Interviewer: The target is a Myb-like domain-containing protein from Mesorhizobium.

Its sequence is: MGVVWMERDRSKGRWTREELKQLKQLAAKRVDLNVIAKELGRTPSAVRTKATQRAIPLKGTKKIGLV

The starting nanobody is: EVQLVESGGGVVQPGGSLRLSCAASGSTAGVLYMAWYRQAPGKQRELVALILDDGFTLSADSVKGRFTISRVNAKDTVYLQMNSLRPEDTALYYCYMRELLGGVDYDYWGQGTLVTVSS

This is the structural model for those sequences.
Amino acid sequence: MGVVWMERDRSKGRWTREELKQLKQLAAKRVDLNVIAKELGRTPSAVRTKATQRAIPLKGTKKIGLV
Amino acid sequence: EVQLVESGGGVVQPGGSLRLSCAASGSTAGVLYMAWYRQAPGKQRELVALILDDGFTLSADSVKGRFTISRVNAKDTVYLQMNSLRPEDTALYYCYMRELLGGVDYDYWGQGTLVTVSS
């Protein structure tokens, strides 16, 4: 079994109430996963796992507005 | 179609201040958030600050306490007040908007405004 790369996850164990509120708020406005992860100081994988556990829908960057 | 026009970049000495402006033209009915990104030569574009349509803001750790994103009453103009500027803040600064229309996400980018911090 390979070792998962865990940047910015080493000192972040338990999710605080404030982190969960921020995750919900950013996700609701469709901020990209990688942006959310960077702002929370967590890995994208940790954010996705927590969002799944809390039933928080996540959206990523999709289309550029074209005419 | 939304167009974003940045202004306010320039050359400033270390410790100086600048205020960037970004004006959106076109329909902004679906705006979810606006943001400032920057890209220094040879580096990847990075988020500087964002402001959600409800007024909530975030800033990158590298600029916290020095840069402030704000909005006038309309959702189509944002500012970035940059104080205590450092040479490492030298970059092309881009305005960004995320819009949701008809269930589809749209990303808009401005052309960028150059900020040079040099003595």

Every structure and outcome here is a computed prediction, and none is measured.

With each chain numbered sequentially, does the binder substitution D105→K reduce binding to the target?

Designer: Yes, it is predicted to reduce it. D105, in CDR3, forms a salt bridge with target R30, and with lysine there is no reliable bound arrangement. Replacing an attraction with a like charge is the probable cause. The starting design remains the incumbent, the best so far and the base for the next candidate.

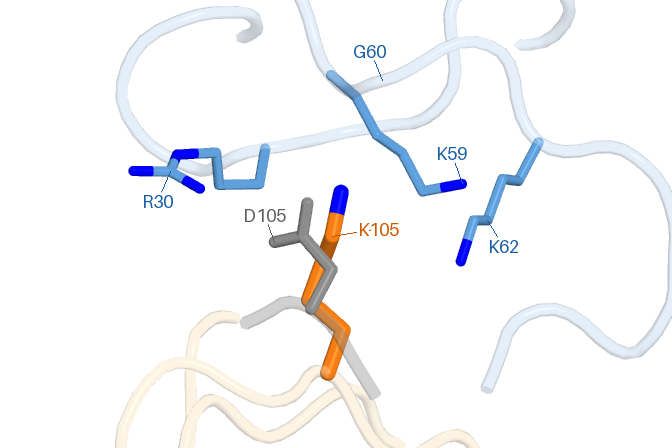
D105→K is shown with the old side chain in gray, the new in orange, and target R30, K59, G60 and K62 in blue. Each close-up shows one of several predicted models, with close polar atoms joined by dashes; the description keeps to bonds found in a majority of the models.

Interviewer: Should I expect R98→K, in CDR3, to leave binding intact, or change it?

Designer: Expect it to change for the better. Arginine hydrogen-bonds to the backbone of target R30 and forms a salt bridge with target D32, whereas lysine simply rests against R30. Losing polar contacts does not explain a gain, though the slimmer side chain may fit more easily. K98 is carried forward.

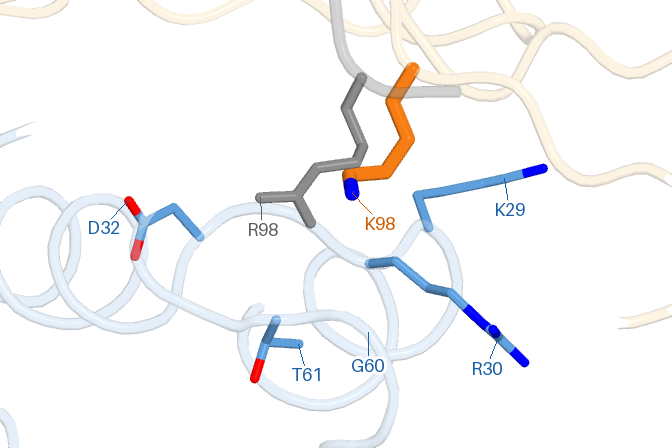
R98→K is shown with target K29, R30 and D32.

Interviewer: Report the expected binding outcome of L100→Y, also in CDR3, relative to the incumbent.

Designer: Likely comparable. Either side chain lies against target R30. The binder shifts, bringing its L47 against target E39 and its L50 against target L26, while its K98 leaves R30 and nears the like charge of target K59. These effects may cancel, and L100 stays.

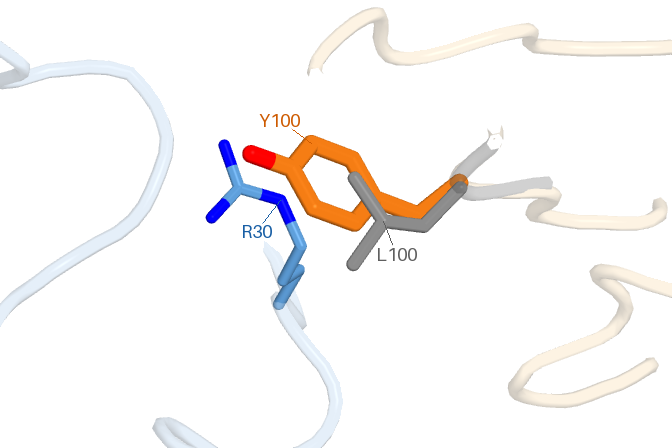
L100→Y is shown with target R30.

Interviewer: For the Y33→F candidate, indicate the direction of any change in binding.

Designer: No clear change is predicted. In this CDR1 position both rings touch target V31, which suggests that the hydroxyl adds little. The incumbent keeps Y33.

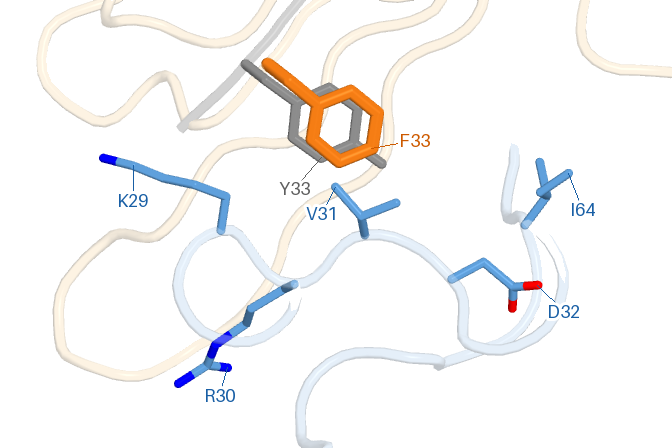
Y33→F is shown with target R30, V31 and D32.

Interviewer: Rate D105→Y for its effect on binding.

Designer: Very harmful, most likely. Tyrosine cannot replace the salt bridge to target R30, and the binder can no longer be placed with confidence. Since a neutral ring fails as well as lysine, the missing negative charge probably matters. D105 stays.

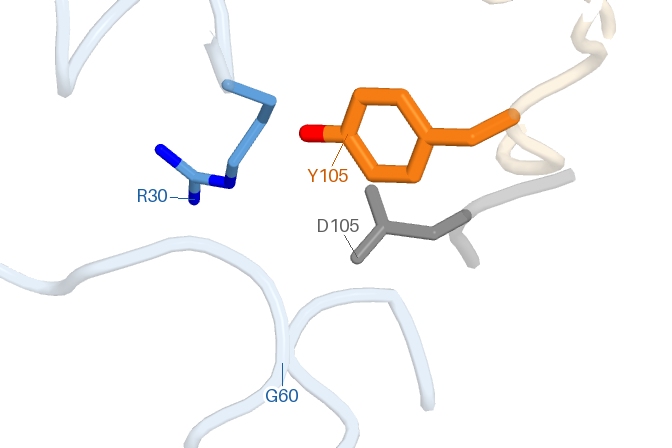
D105→Y is shown with target R30 and G60.

Interviewer: Does D105→E reduce binding to the target?

Designer: Yes, modelled binding falls. Glutamate keeps the salt bridge and also lies against target R30, but binder L100 loses its contact with that arginine. Charge alone seems insufficient, and the extra methylene may disturb the neighboring packing. Aspartate is retained.

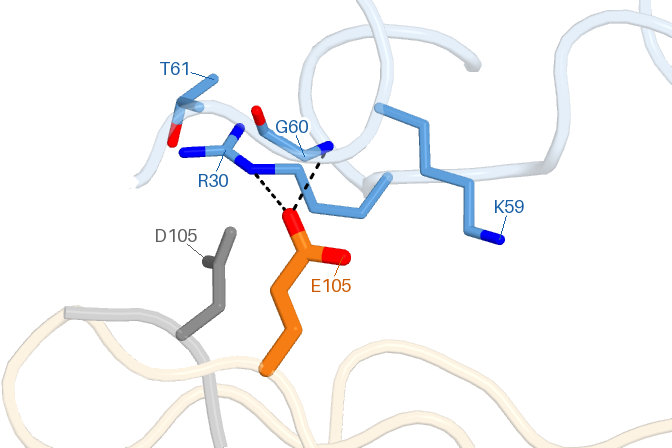
D105→E is shown with target R30, K59, G60 and T61.

Interviewer: Should I expect L58→I, in CDR2, to leave binding intact, or change it?

Designer: Change it for the better, by the prediction. Leucine touches target L26 and E39, and isoleucine adds target V35, all on helices. Branching closer to the backbone may suit this surface, even though binder L52 loses touch with target Q25 and binder D53 stops packing against target K29. I58 joins K98 in the incumbent.

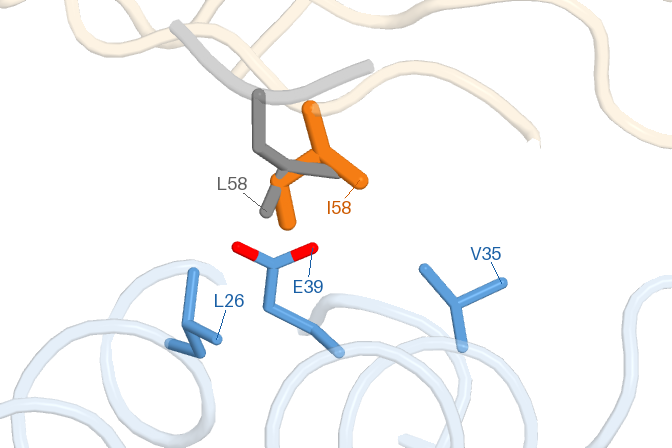
L58→I is shown with target L26, V35 and E39.

Interviewer: Report the expected outcome of K98→Q relative to that incumbent.

Designer: Binding is likely impaired. Glutamine still touches target R30 and adds packing and a hydrogen bond with target K59, which also gains a hydrogen bond with binder Y96 and a salt bridge with binder D107. However, binder Y96 and W109 leave target I64, and binder Q44 leaves target L66. The lost packing may outweigh the polar gains. K98 stays.

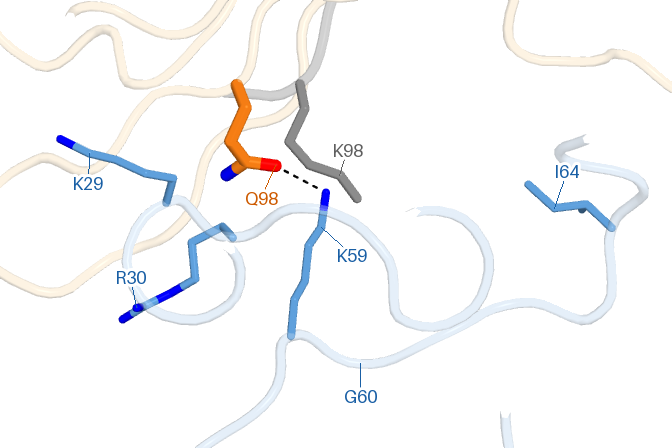
K98→Q is shown with target R30, K59 and I64.

Interviewer: For L100→Y, now with I58 present, which way does binding move, if at all?

Designer: Downward: predicted binding deteriorates. Tyrosine meets target R30 as leucine does, but binder K98 again approaches the positive target K59. Binder I58, Y96 and Q44 also lose their respective contacts with target V35, I64 and L66. Repulsion and looser packing could both contribute. L100 stays.

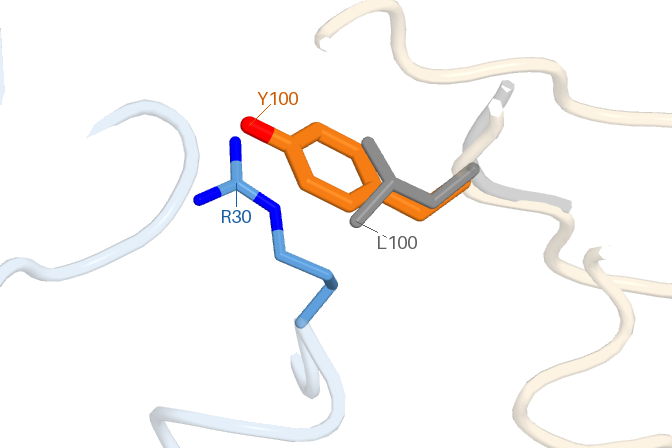
L100→Y is shown beside target R30.

Interviewer: How do you rate L52→E, in CDR2?

Designer: Very harmful, most likely. Leucine lies against target K29, and the glutamate candidate has no dependable pose. An acid near a lysine sounds attractive, but lysine also has a long hydrocarbon stem, and nonpolar contact is probably what counts here. L52 is kept.

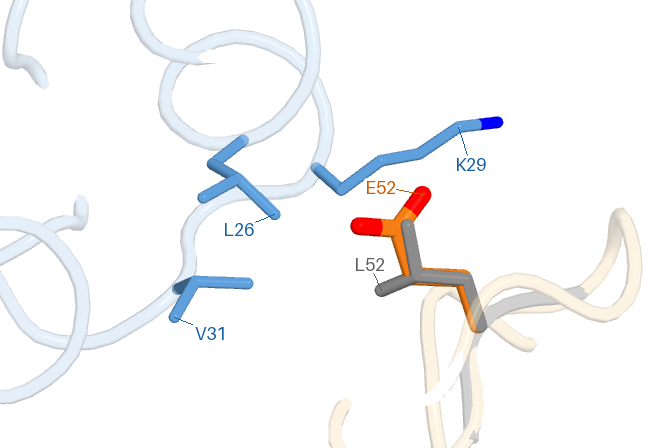
L52→E is laid onto the earlier design's pose, with target L26, K29 and V31.

Interviewer: Does L32→W, in CDR1, reduce binding?

Designer: Yes, the predicted reduction is large. Leucine nestles against target K29 and R30, while tryptophan leaves the binder's placement uncertain. Both are hydrophobic, so the bulk of the ring is the likelier problem. L32 stays.

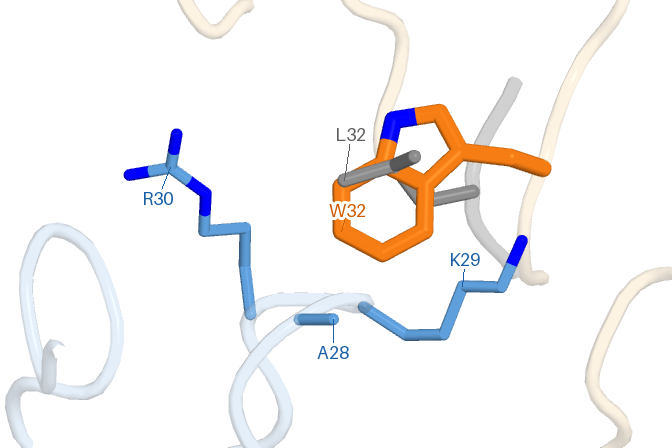
L32→W is laid onto the earlier design's pose, with target A28, K29 and R30.

Interviewer: Should I expect Y33→F, K98→Q, E99→K and L100→Y together to leave binding intact, or change it?

Designer: Expect a change for the better. F33 keeps the contact with target V31, Y100 keeps that with target R30, and position 99 has no steady contact before or after. Q98 still touches R30 and now packs against and hydrogen-bonds to target K59. That lysine also gains a hydrogen bond with binder Y96, packing with binder D105 and a salt bridge with binder D107. Binder Q44 and Y96 lose target L66 and I64, respectively.

On this same incumbent, Q98 and Y100 each do worse alone. Perhaps glutamine removes the repulsion between binder K98 and target K59 that accompanies Y100. But E99→K is not seen alone, and no single substitution can take the credit. All four enter the incumbent.

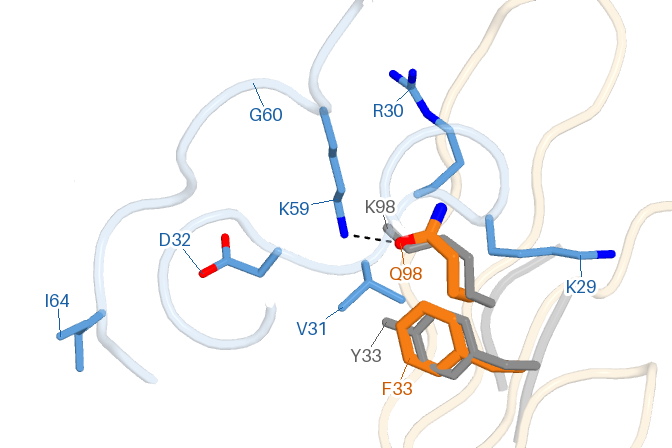
K98→Q and Y33→F are shown with target R30, V31, K59 and I64.

Interviewer: Report the expected binding outcome of I58→Q relative to the new incumbent.

Designer: Likely much impaired. Isoleucine spans target L26, V35 and E39, and with glutamine no convincing complex emerges. A flexible polar side chain is presumably a poor partner for the leucine and valine there. I58 stays.

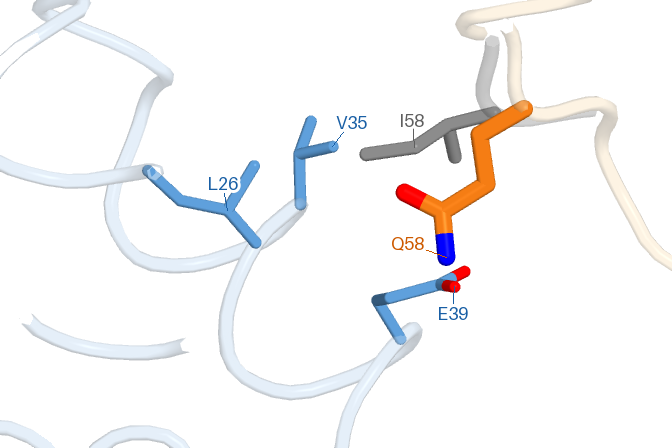
I58→Q is laid onto the earlier design's pose, with target L26, V35 and E39.

Interviewer: For the candidate combining T28→I, F33→Y, Q98→R and L101→V, indicate the direction of any change.

Designer: Downward: computed binding weakens. Binder positions 28 and 101 make no lasting contact either way, and the ring at 33 stays against target V31. R98 touches target R30 and K59 and hydrogen-bonds to the R30 backbone, but offers K59 a like charge in place of glutamine's hydrogen bond. Binder Y96 and D107 lose their bonds to K59, and binder L50 leaves target V31. Disruption around K59 is a plausible cause, though the substitutions are not separated. None is kept.

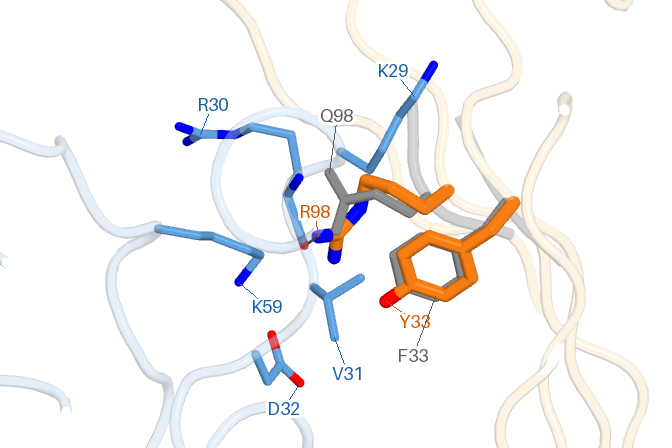
Q98→R and F33→Y are shown with target R30, V31 and K59.

Interviewer: Rate the combination of L32→H, I58→V, Y100→R and D107→N.

Designer: Very harmful, most likely, and it yields no trustworthy pose. Histidine puts polarity beside target K29 and R30, valine shortens the side chain facing target L26, V35 and E39, arginine brings positive charge toward R30, and asparagine gives up the salt bridge to target K59. Any of these could contribute. The incumbent stands.

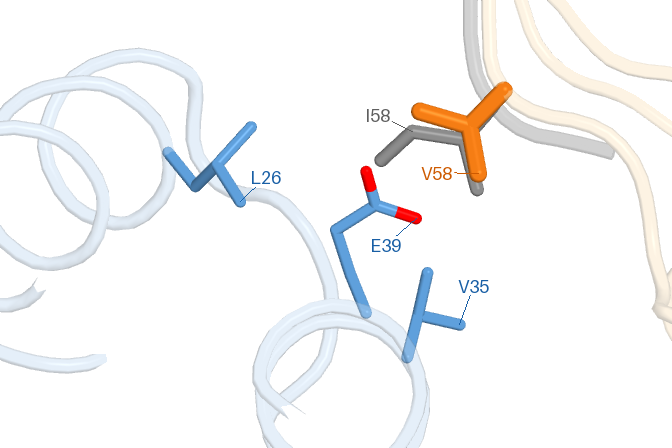
I58→V is laid onto the earlier design's pose, with target L26, V35 and E39.

Interviewer: Does Q98→A reduce binding to the target?

Designer: Yes, sharply, in the prediction. Glutamine touches target R30 and K59 and hydrogen-bonds to the latter. Alanine, apparently too short, holds no steady contact, and binder F56 also loses target L26. Q98 stays.

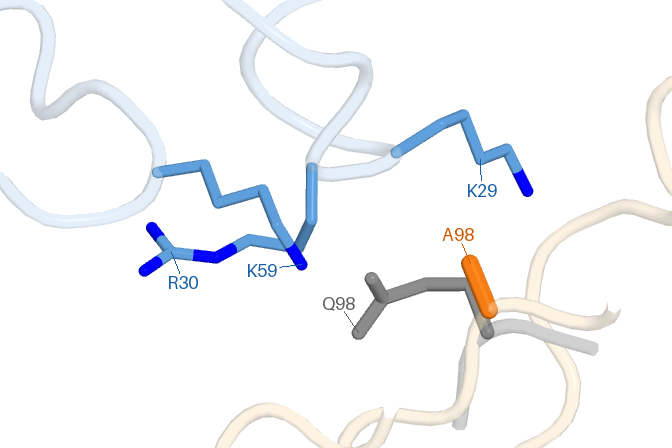
Q98→A is shown with target K29, R30 and K59.

Interviewer: On this incumbent, should I expect D105→Y to leave binding intact, or change it?

Designer: Expect it to change much for the worse. Aspartate now touches target K59 besides forming its salt bridge with target R30, and tyrosine again leaves the pose unresolved. The altered CDR3 still seems to need a small acid here, and D105 remains.

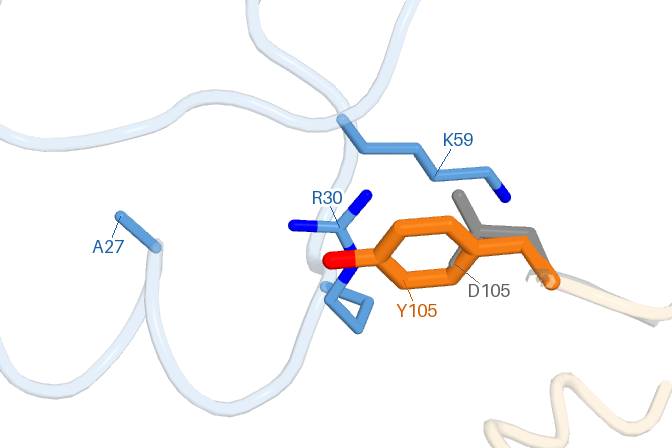
D105→Y is laid onto the earlier design's pose, with target A27, R30 and K59.

Interviewer: What is the expected outcome of L50→M, D53→Y, F56→S and D107→T together?

Designer: Binding is likely far weaker, with no well-defined complex. In the incumbent, CDR2 residues L50 and F56 cover target V31 and L26, while binder D53 and D107 form salt bridges with target K29 and K59. Removing both acids and the phenylalanine ring probably costs charge pairing and packing at once, but the blame cannot be divided. None is carried forward.

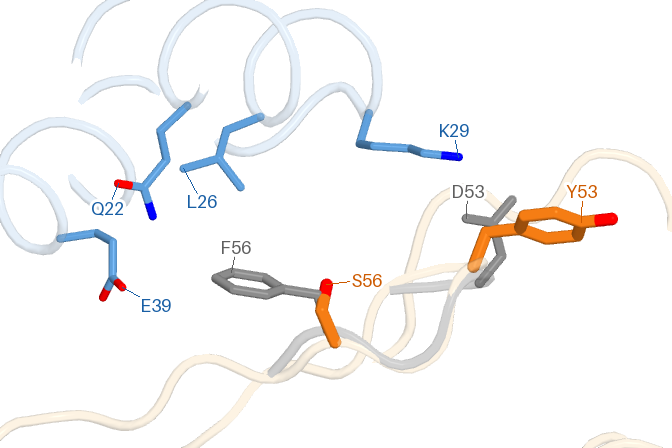
D53→Y and F56→S are laid onto the earlier design's pose, with target Q22, L26, K29 and E39.

Interviewer: For L50→D, indicate the direction of any change in binding.

Designer: Steeply downward, as modelled. Leucine sits against target V31, and aspartate gives no credible placement. Burying a charge against valine would cost hydration without supplying a partner, which may explain the drop. L50 stays.

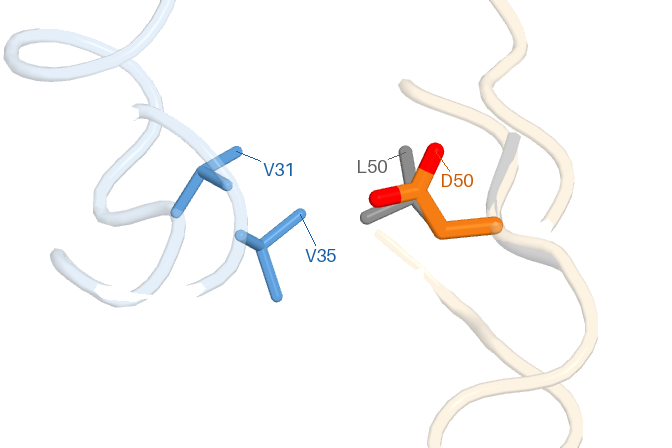
L50→D is laid onto the earlier design's pose, with target V31 and V35.

Interviewer: Which design is best overall?

Designer: The one carrying Y33→F, L58→I, R98→Q, E99→K and L100→Y relative to the start. It is predicted to bind far better than the starting nanobody, with moderate confidence in its interface.

Its sequence is: EVQLVESGGGVVQPGGSLRLSCAASGSTAGVLFMAWYRQAPGKQRELVALILDDGFTISADSVKGRFTISRVNAKDTVYLQMNSLRPEDTALYYCYMQKYLGGVDYDYWGQGTLVTVSS

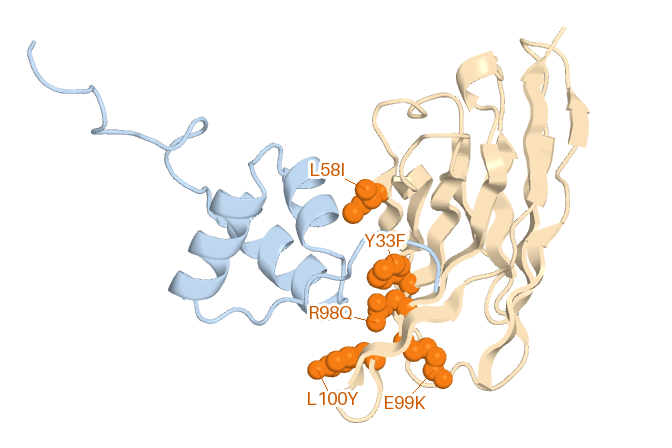
The whole final complex is shown with the target in pale blue, the binder in pale orange and the side chains that differ from the start as orange spheres.

Interviewer: What does this target want from a binder?

Designer: The predictions favor acids and hydrogen-bonding partners around the target's basic K29, R30 and K59. Binder D53, D105 and D107 pair with them in that order, and binder Y96 and Q98 hydrogen-bond to K59. At 105, aspartate beats even glutamate. Position 98 depends on its neighbors: lysine beats arginine in the starting design and also beats glutamine as a lone substitution, yet glutamine belongs to the best combination, alongside F33, K99 and Y100.

They also favor hydrophobic side chains of fitting shape. Binder I58 lies across target L26, V35 and E39, with binder F56 on L26 and framework L47 on V35. Binder L50 and a ring at 33 meet target V31, binder L32 and L52 lie against target K29, and binder L32 and Y100 touch target R30.

They disfavor acids at binder positions 50 and 52, glutamine at 58, tryptophan's bulk at 32, truncation to alanine at 98 and loss of the aspartate at 105. Within CDR3, they suggest judging substitutions together as well as singly.